Client: The surface this binder covers on its target, a bacterial DsrE family protein, takes in a largely hydrophobic helix near the N-terminus, the acidic stretch after it, and a neighbouring patch where another helix runs into a loop. The design is a 64-residue minibinder with three helices.

The target sequence is: MKKILIILLLACAILHAEEETAQVVYDLTTGNLKTFERKLLKGVVANKAHYEGKLKELNVVVVIHGGAYKFFTKDPIHSIFKRDNALMENHKTLAKRIKSMVKNYDVEFLMCGAGMSKNKLQAKDIYSFVKIIPNSTIGLIDKQNEGYAYIPIGD

The starting binder is: SSEIEAILYAMSDETLEIAAEILRRAIDALSRGPPSEDSDRSIRQGKLTIKVIDRIIAENAAAQ

Here is the predicted structure of the unmutated complex.
């Protein structure tokens, strides 16, 4: 009786608690598939799990520029990236993993619009869940000014 | 939430399972009611806590 009451009171306190959050912006510039898989795809899952263990949500934003455009191109076979063998062999599996980051982990992807023409990319060539922003520098500044921790993922 | 985390780690697996069931039933009830910012927040907190409970029970099982 007393034990059940204590559990009910705890459950009530949990359900009425204020949300605790942490925030990170990843500065994603790597063109290396293994680095992208390890540090972003696996890293975000591991970092979210760490904060979830402390009853905290980790809000993740990823700013895409530098060498990372290739990973968010819908049809890389018909792009300037067609000679990247690791990408050609893996892009269909990679697409599923990136879509999972949005659907299952609430990751927000922002792409530097300023670099798209140099990569021969138009908005239609990019996954629809990726938001195009004017440039990566302003995106990174704004997120850090909003209190996001900064983590680079480069080569 | 460090206080809630510490309380959960101090509970037996049997007590944790009861807490998770209470939270699941509360989430179900909130999900069937009118949506609101308060109910959505409560659902997110309850789901997060259930993940932590499941992790503790799994860790305890691995330690035996």
């Amino acid at each position: 009786m007393k034990k059940i009451l204590i559990i009910l009171l705890l459950a009530c306190a949990i359900l009425h608690a204020e949300e605790e959050t942490a925030q990170v912006v990843y500065d994603l510039t790597t063109g290396n598939l293994k680095t992208f898989e390890r540090k972003l795809l696996k890293g975000v899952v591991a970092n979210k799990a760490h904060y979830e263990g402390k009853l905290k949500e980790l809000n993740v934003v990823v700013v895409i520029h530098g060498g990372a455009y290739k990973f968010f191109t819908k049809d890389p076979i018909h792009s300037i990236f067609k000679r990247d063998n690791a990408l050609m062999e893996n892009h269909k599996t990679l697409a599923k993993r990136i879509k999972s980051m949005v659907k299952n982990y609430d990751v927000e992807f922002l792409m530097c619009g300023a670099g798209m023409s140099k990569n021969k990319l138009q908005a239609k060539d990019i996954y629809s869940f990726v938001k195009i922003i004017p440039n990566s520098t302003i995106g990174l500044i704004d997120k850090q000014n909003e209190g996001y921790a900064y983590i680079p993922i480069g080569d | 939430s460090s206080e809630i985390e510490a309380i959960l780690y101090a509970m037996s697996d049997e007590t944790l399972e009861i807490a998770a069931e209470i939270l699941r039933r509360a989430i179900d009830a909130l999900s069937r009611g009118p949506p609101s910012e308060d109910s959505d927040r409560s659902i997110r907190q309850g789901k997060l806590t259930i993940k932590v409970i499941d992790r503790i029970i799994a860790e305890n099982a691995a330690a035996q």

How should I read the comparisons between variants?

Consultant: Every structure and binding outcome here comes from a computational prediction, and none is an experimental measurement. Each variant is built on the current lead and compared with it, beginning with the starting design.

Client: Take L23F with R41E. Binder L23, in helix 2, rests against target A11 and L15, while R41, in helix 3, touches target E19.

Consultant: Predicted affinity is much lower, and the binder has no reliable placement, so neither substitution is kept. The ring may crowd the target helix, or the new glutamate may repel target E19, but their effects cannot be separated.

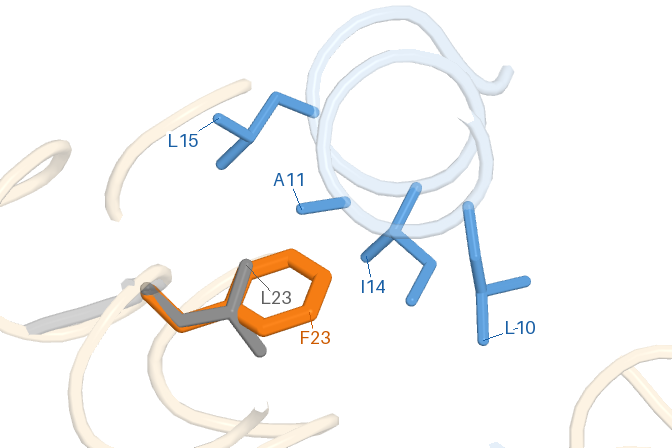
L23F is overlaid on the earlier design's pose near target A11 and L15, with the old side chain gray, the new one orange and target residues blue. The close-ups each come from a single predicted structure, whose polar contacts are dashed; some don't hold up in repeat predictions, and the text doesn't count them.

Client: What about S1F? The binder's first residue only grazes target E20, K54 and L55.

Consultant: This variant is a poorer predicted binder. Its position on the target is uncertain, so there are no dependable contacts to explain the loss.

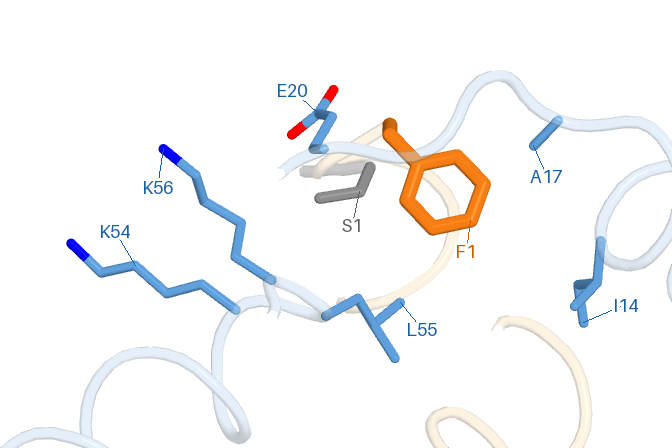
S1F is shown with target E20, K54 and L55.

Client: And A19W with S42Y? Binder A19, in helix 2, hardly reaches target I7. S42, in helix 3, touches target L15 and hydrogen-bonds to its backbone.

Consultant: The pair is predicted to impair binding severely, and no convincing arrangement emerges. Large aromatics may not fit where these small residues sit, though either substitution could be responsible.

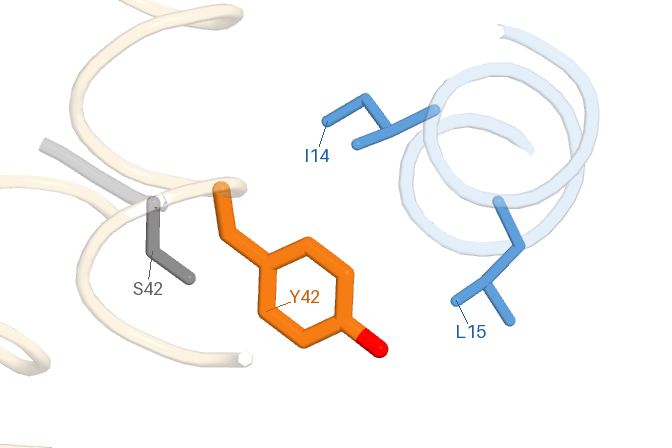
S42Y is shown beside target I14 and L15.

Client: How does I7M with L23Y fare? Binder I7, in helix 1, lies against target L10, and L23 against target A11 and L15.

Consultant: Predicted affinity is far lower, again without a trustworthy pose. Both variants with a ring at binder position 23 fare badly, which suggests limited room, but each carries a second substitution.

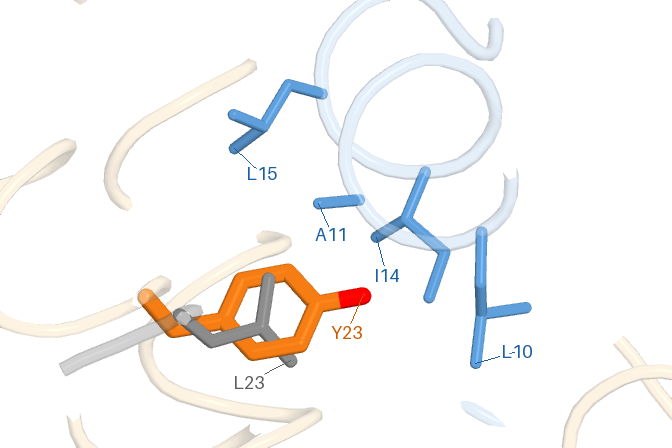
L23Y is shown among target L10, A11, I14 and L15.

Client: What does Q45I do? This helix 3 glutamine touches target E19.

Consultant: Predicted binding is about the same, and the starting design remains the current lead. Isoleucine keeps the contact with target E19 and also reaches target I14, with no evident benefit from that added hydrophobic contact.

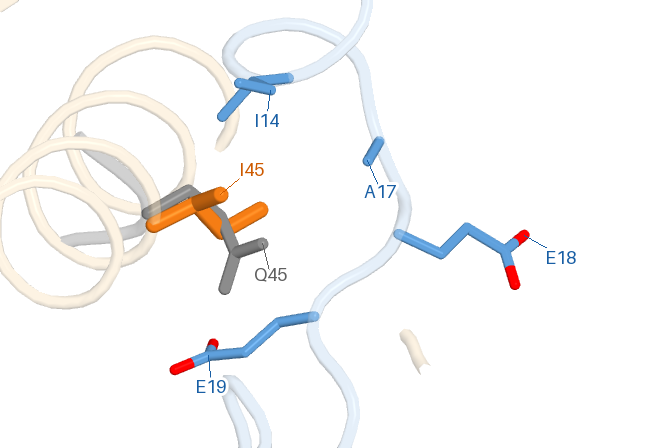
Q45I is shown near target I14 and E19.

Client: Consider T15D, in helix 2. The threonine hydrogen-bonds to target K3 and sits against target K3 and I7.

Consultant: It is predicted to improve binding, and this variant becomes the current lead. Aspartate keeps both neighbours and forms a salt bridge with target K3. Pairing the positive lysine with a negative carboxylate instead of a neutral hydroxyl probably explains the gain. Elsewhere, binder L23 picks up target I14, while binder I18 loses target I4.

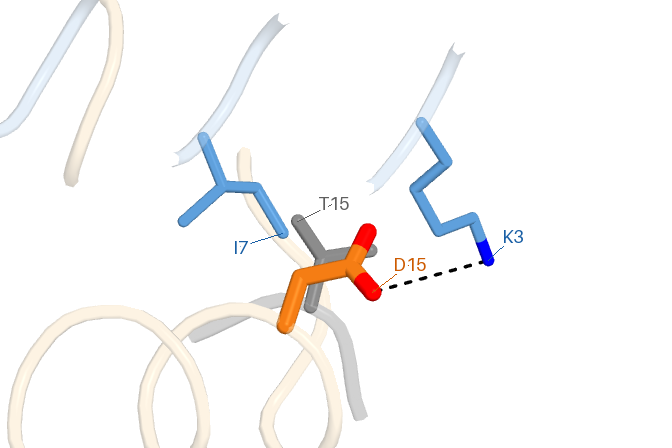
T15D is shown with target K3 and I7.

Client: What about S42M, replacing the serine that touches target L15 and bonds to its backbone?

Consultant: Predicted affinity hardly moves, so the serine stays. Methionine still touches target L15 but gives up the hydrogen bond, which suggests that the bond is dispensable or that the larger nonpolar side chain compensates.

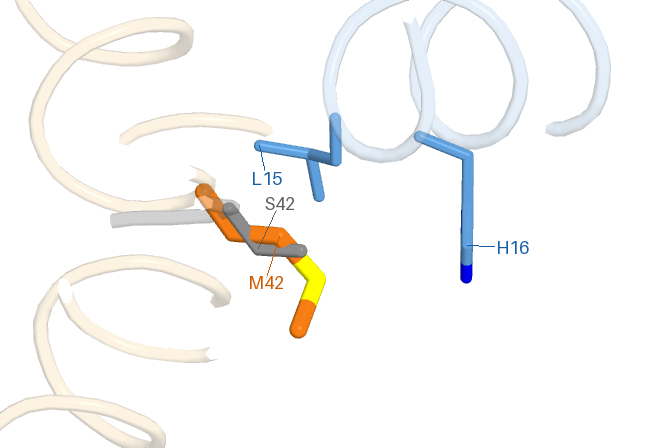
S42M is shown beside target L15 and H16.

Client: And I7L with A19L? Binder I7 contacts target L10, while binder A19 only brushes target I7.

Consultant: Together they give a better predicted binder, and both enter the current lead. Binder L19 nestles against target I7, L10, A11 and I14, whereas binder L7 scarcely reaches target L10. Binder I18 also regains target I4. Leucine at 19 plausibly covers hydrophobic surface that alanine is too short for and tryptophan may be too bulky for, but no variant isolates it.

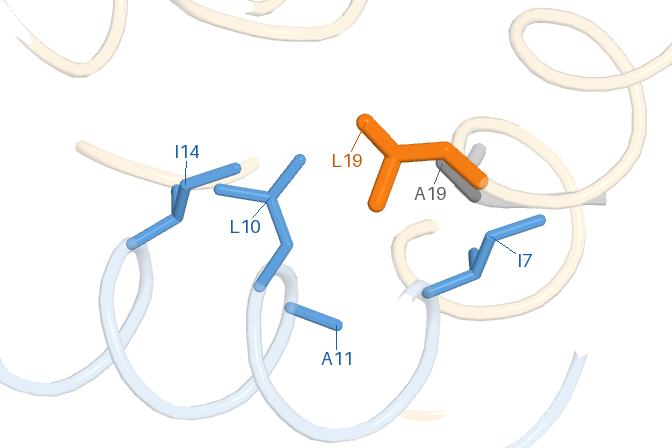
A19L is shown among target I7, L10, A11 and I14.

Client: How about L48A? This helix 3 leucine lies against target E52, L55 and K56.

Consultant: Predicted affinity is lower, so the leucine is retained. Alanine makes only glancing contact with target E52 and L55, and binder R55 shifts its hydrogen bond from the backbone of target A49 to that of G53. A methyl group is probably too small to cover this patch.

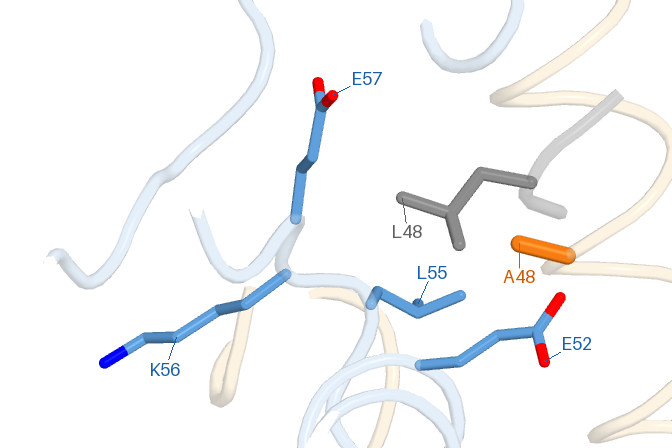
L48A is shown with target E52, L55, K56 and E57.

Client: What happens with E5L, in helix 1? The glutamate just skims target G53, K54 and L55.

Consultant: Predicted affinity is higher, and E5L joins T15D, I7L and A19L in the current lead. The new leucine settles against target L55. The likely reason is that a hydrophobic side chain can shield that leucine from water, while a charged glutamate is costly to bury.

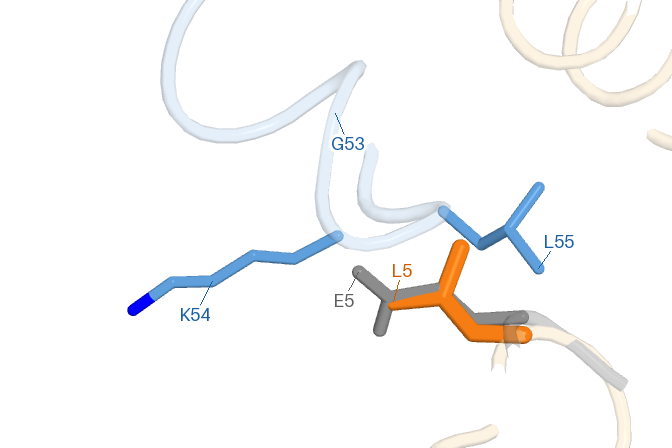
E5L is shown near target G53, K54 and L55.

Client: And D15E? The aspartate touches target K3 and I7 and forms the salt bridge with K3.

Consultant: Predicted binding is essentially unchanged, and the current lead keeps D15. Glutamate preserves the salt bridge and the contact with target I7, so the charge seems to matter more than the exact length.

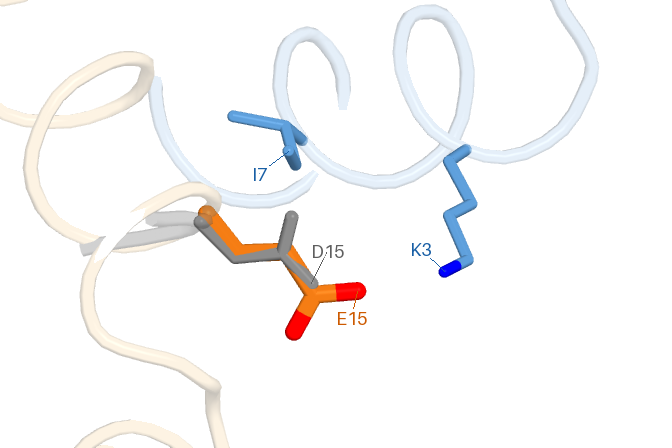
D15E is shown beside target K3 and I7.

Client: What about I18M? This helix 2 isoleucine meets target I4 and I7.

Consultant: The variant is a comparable predicted binder and is not carried forward. Methionine holds on to target I7 but loses target I4, hinting that the latter contact contributes little.

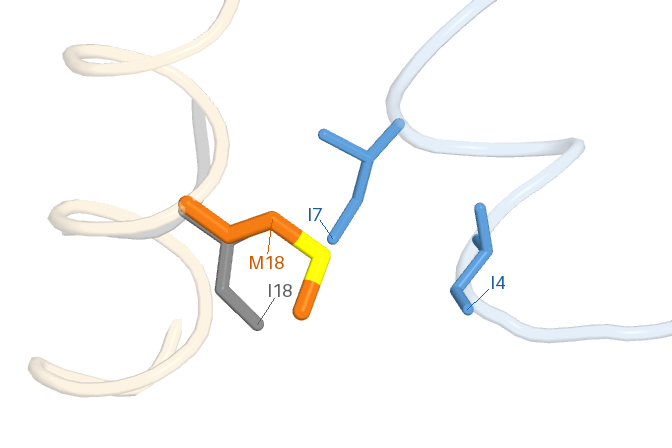
I18M is shown with target I4 and I7.

Client: How does G46A compare? The glycine, in helix 3, is only just within reach of target L15.

Consultant: Predicted affinity stays level, so the glycine remains. Alanine generally suits a helix, but here it merely brushes target I14 and L15. New contacts elsewhere, including a hydrogen bond from binder S1 to target E20, bring no clear advantage.

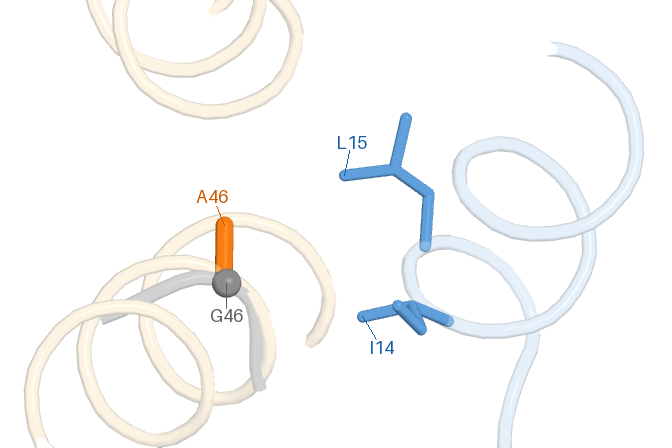
G46A is shown near target I14 and L15.

Client: And I22K, in helix 2, where the isoleucine leans on target L8?

Consultant: It is predicted to leave binding much as it is, and is not adopted. Lysine still contacts target L8, perhaps using its hydrocarbon stem while the charged tip stays in water.

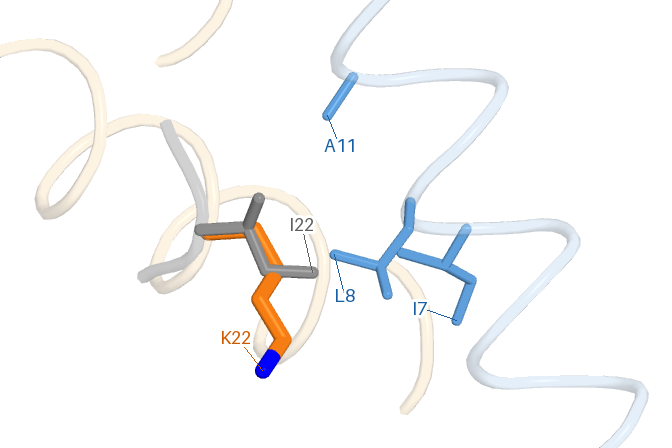
I22K is shown with target I7, L8 and A11.

Client: What does Q45Y do, in place of the glutamine that touches target E19?

Consultant: It is predicted to impair binding and is set aside. Tyrosine contacts target I14 and A17 instead of E19, and binder L48 loses its contact with target E57. Since isoleucine reaches I14 and keeps E19 without penalty, the cost may come from leaving E19 or from accommodating a ring.

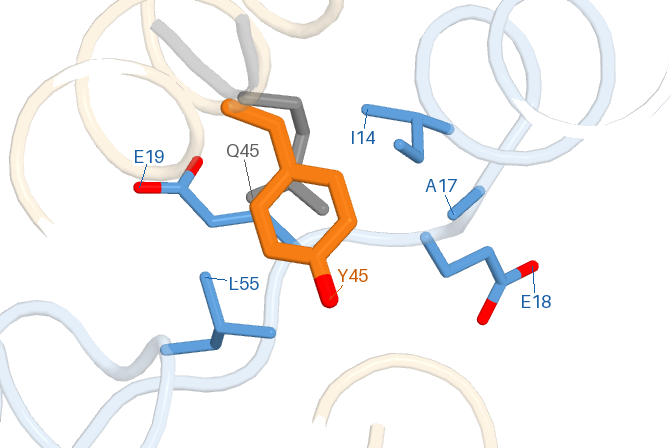
Q45Y is shown among target I14, A17 and E19.

Client: How about M11Y? This methionine, in the loop between binder helices 1 and 2, rests on target L10.

Consultant: Predicted affinity is similar, and the methionine stays. Tyrosine lies against the same target leucine, so either side chain seems to supply enough nonpolar surface.

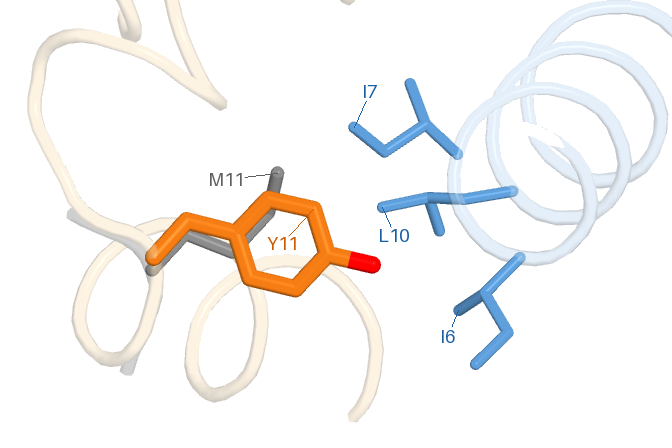
M11Y is shown near target I6, I7 and L10.

Client: Consider L48D with R55K, both in helix 3. In the current lead, L48 contacts target E52, L55, K56 and E57. R55 touches target A49, hydrogen-bonds to its backbone and forms a salt bridge with target E52.

Consultant: This is a much poorer predicted binder, and neither substitution is kept. Binder D48 touches only target E52, bringing two negative charges together. Binder K55 has no stable partner, and binder L5 loses target L55. Repulsion, reduced hydrophobic contact and the missing arginine interactions could all contribute.

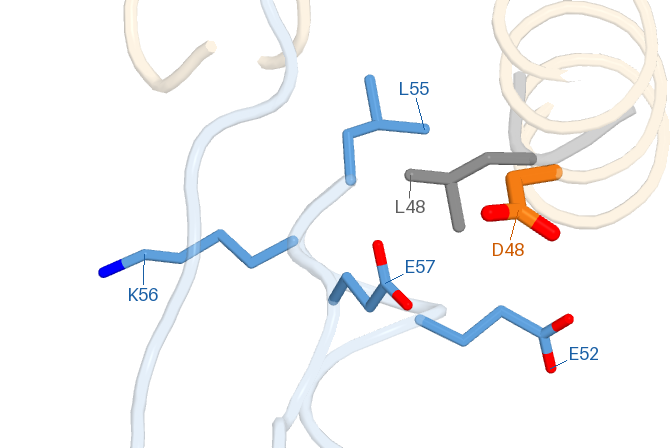
L48D is shown with target E52, L55, K56 and E57.

Client: And D15Q with L48N? Binder D15 pairs with target K3 and touches target I7, while L48 covers that same patch around target L55.

Consultant: Predicted affinity is much lower, so the current lead stands. Binder Q15 keeps target I7 but has no salt bridge, and N48 retains only target E52. Binder L5 again loses target L55, and R55 loses its hydrogen bond to target A49. Both regions appear to suffer, though the share due to each substitution is unknown.

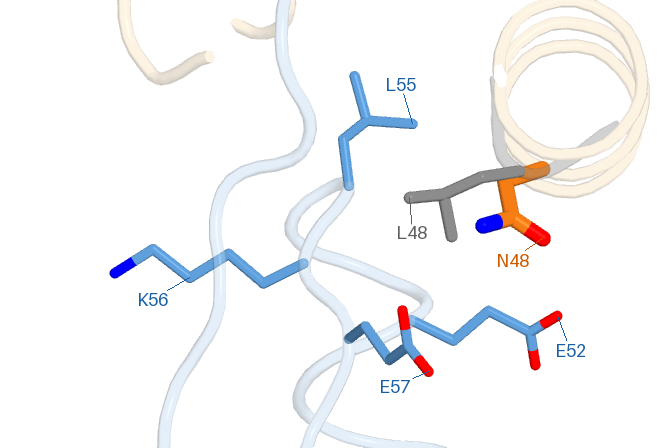
L48N is shown beside target E52, L55, K56 and E57.

Client: What about Q45H, again replacing the glutamine next to target E19?

Consultant: Histidine is predicted to impair binding, so the glutamine stays. The new side chain touches target I14 and hydrogen-bonds to its backbone, but no longer contacts target E19. As with tyrosine, a ring that leaves E19 seems a poor trade, even with an added hydrogen bond.

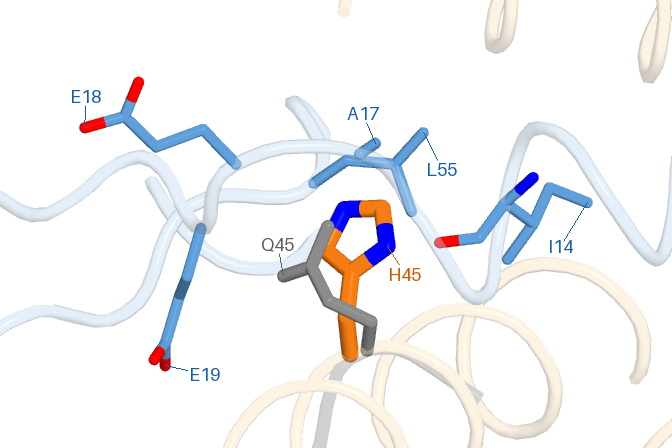
Q45H is shown near target I14, A17 and E19.

Client: Which design ranks highest overall?

Consultant: The one carrying E5L, I7L, T15D and A19L. Its predicted affinity is far higher than that of the starting design, and its interface is modelled with confidence.

Its sequence is: SSEILALLYAMSDEDLEILAEILRRAIDALSRGPPSEDSDRSIRQGKLTIKVIDRIIAENAAAQ

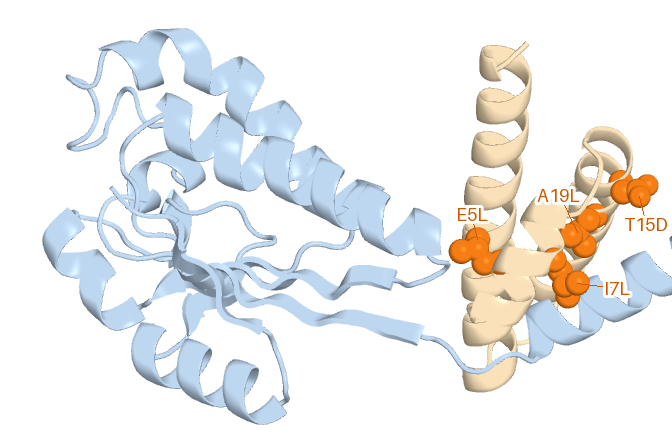
The whole final complex is shown with the target pale blue, the binder pale orange and the side chains from E5L, I7L, T15D and A19L as orange spheres.

Client: So what does this target want from a binder?

Consultant: The predictions favor hydrophobic coverage of two areas, with complementary charges at the edges. Along the target's N-terminal helix, binder L19 is central, surrounded by I4, M11, I18, I22 and L23. Around target L55, the binder uses I4, L5, L48 and V52, and single substitutions support leucine at both 5 and 48. At binder position 15, either aspartate or glutamate serves to pair with target K3. Binder R44 pairs with target E19, and binder K51 and R55 with target E52, although no variant isolates those salt bridges.

Binder positions 11, 18, 22, 42 and 46 each accept an alternative with little predicted change, while 45 does best with glutamine or isoleucine, which stay in touch with target E19. The predictions disfavor tyrosine or histidine at 45, phenylalanine at 1 and shrinking L48 to alanine. With less certainty, because the evidence comes from paired substitutions, they also argue against short polar residues at 48, removing the charge at 15, an acid at 41 and bulky aromatics at 19, 23 or 42.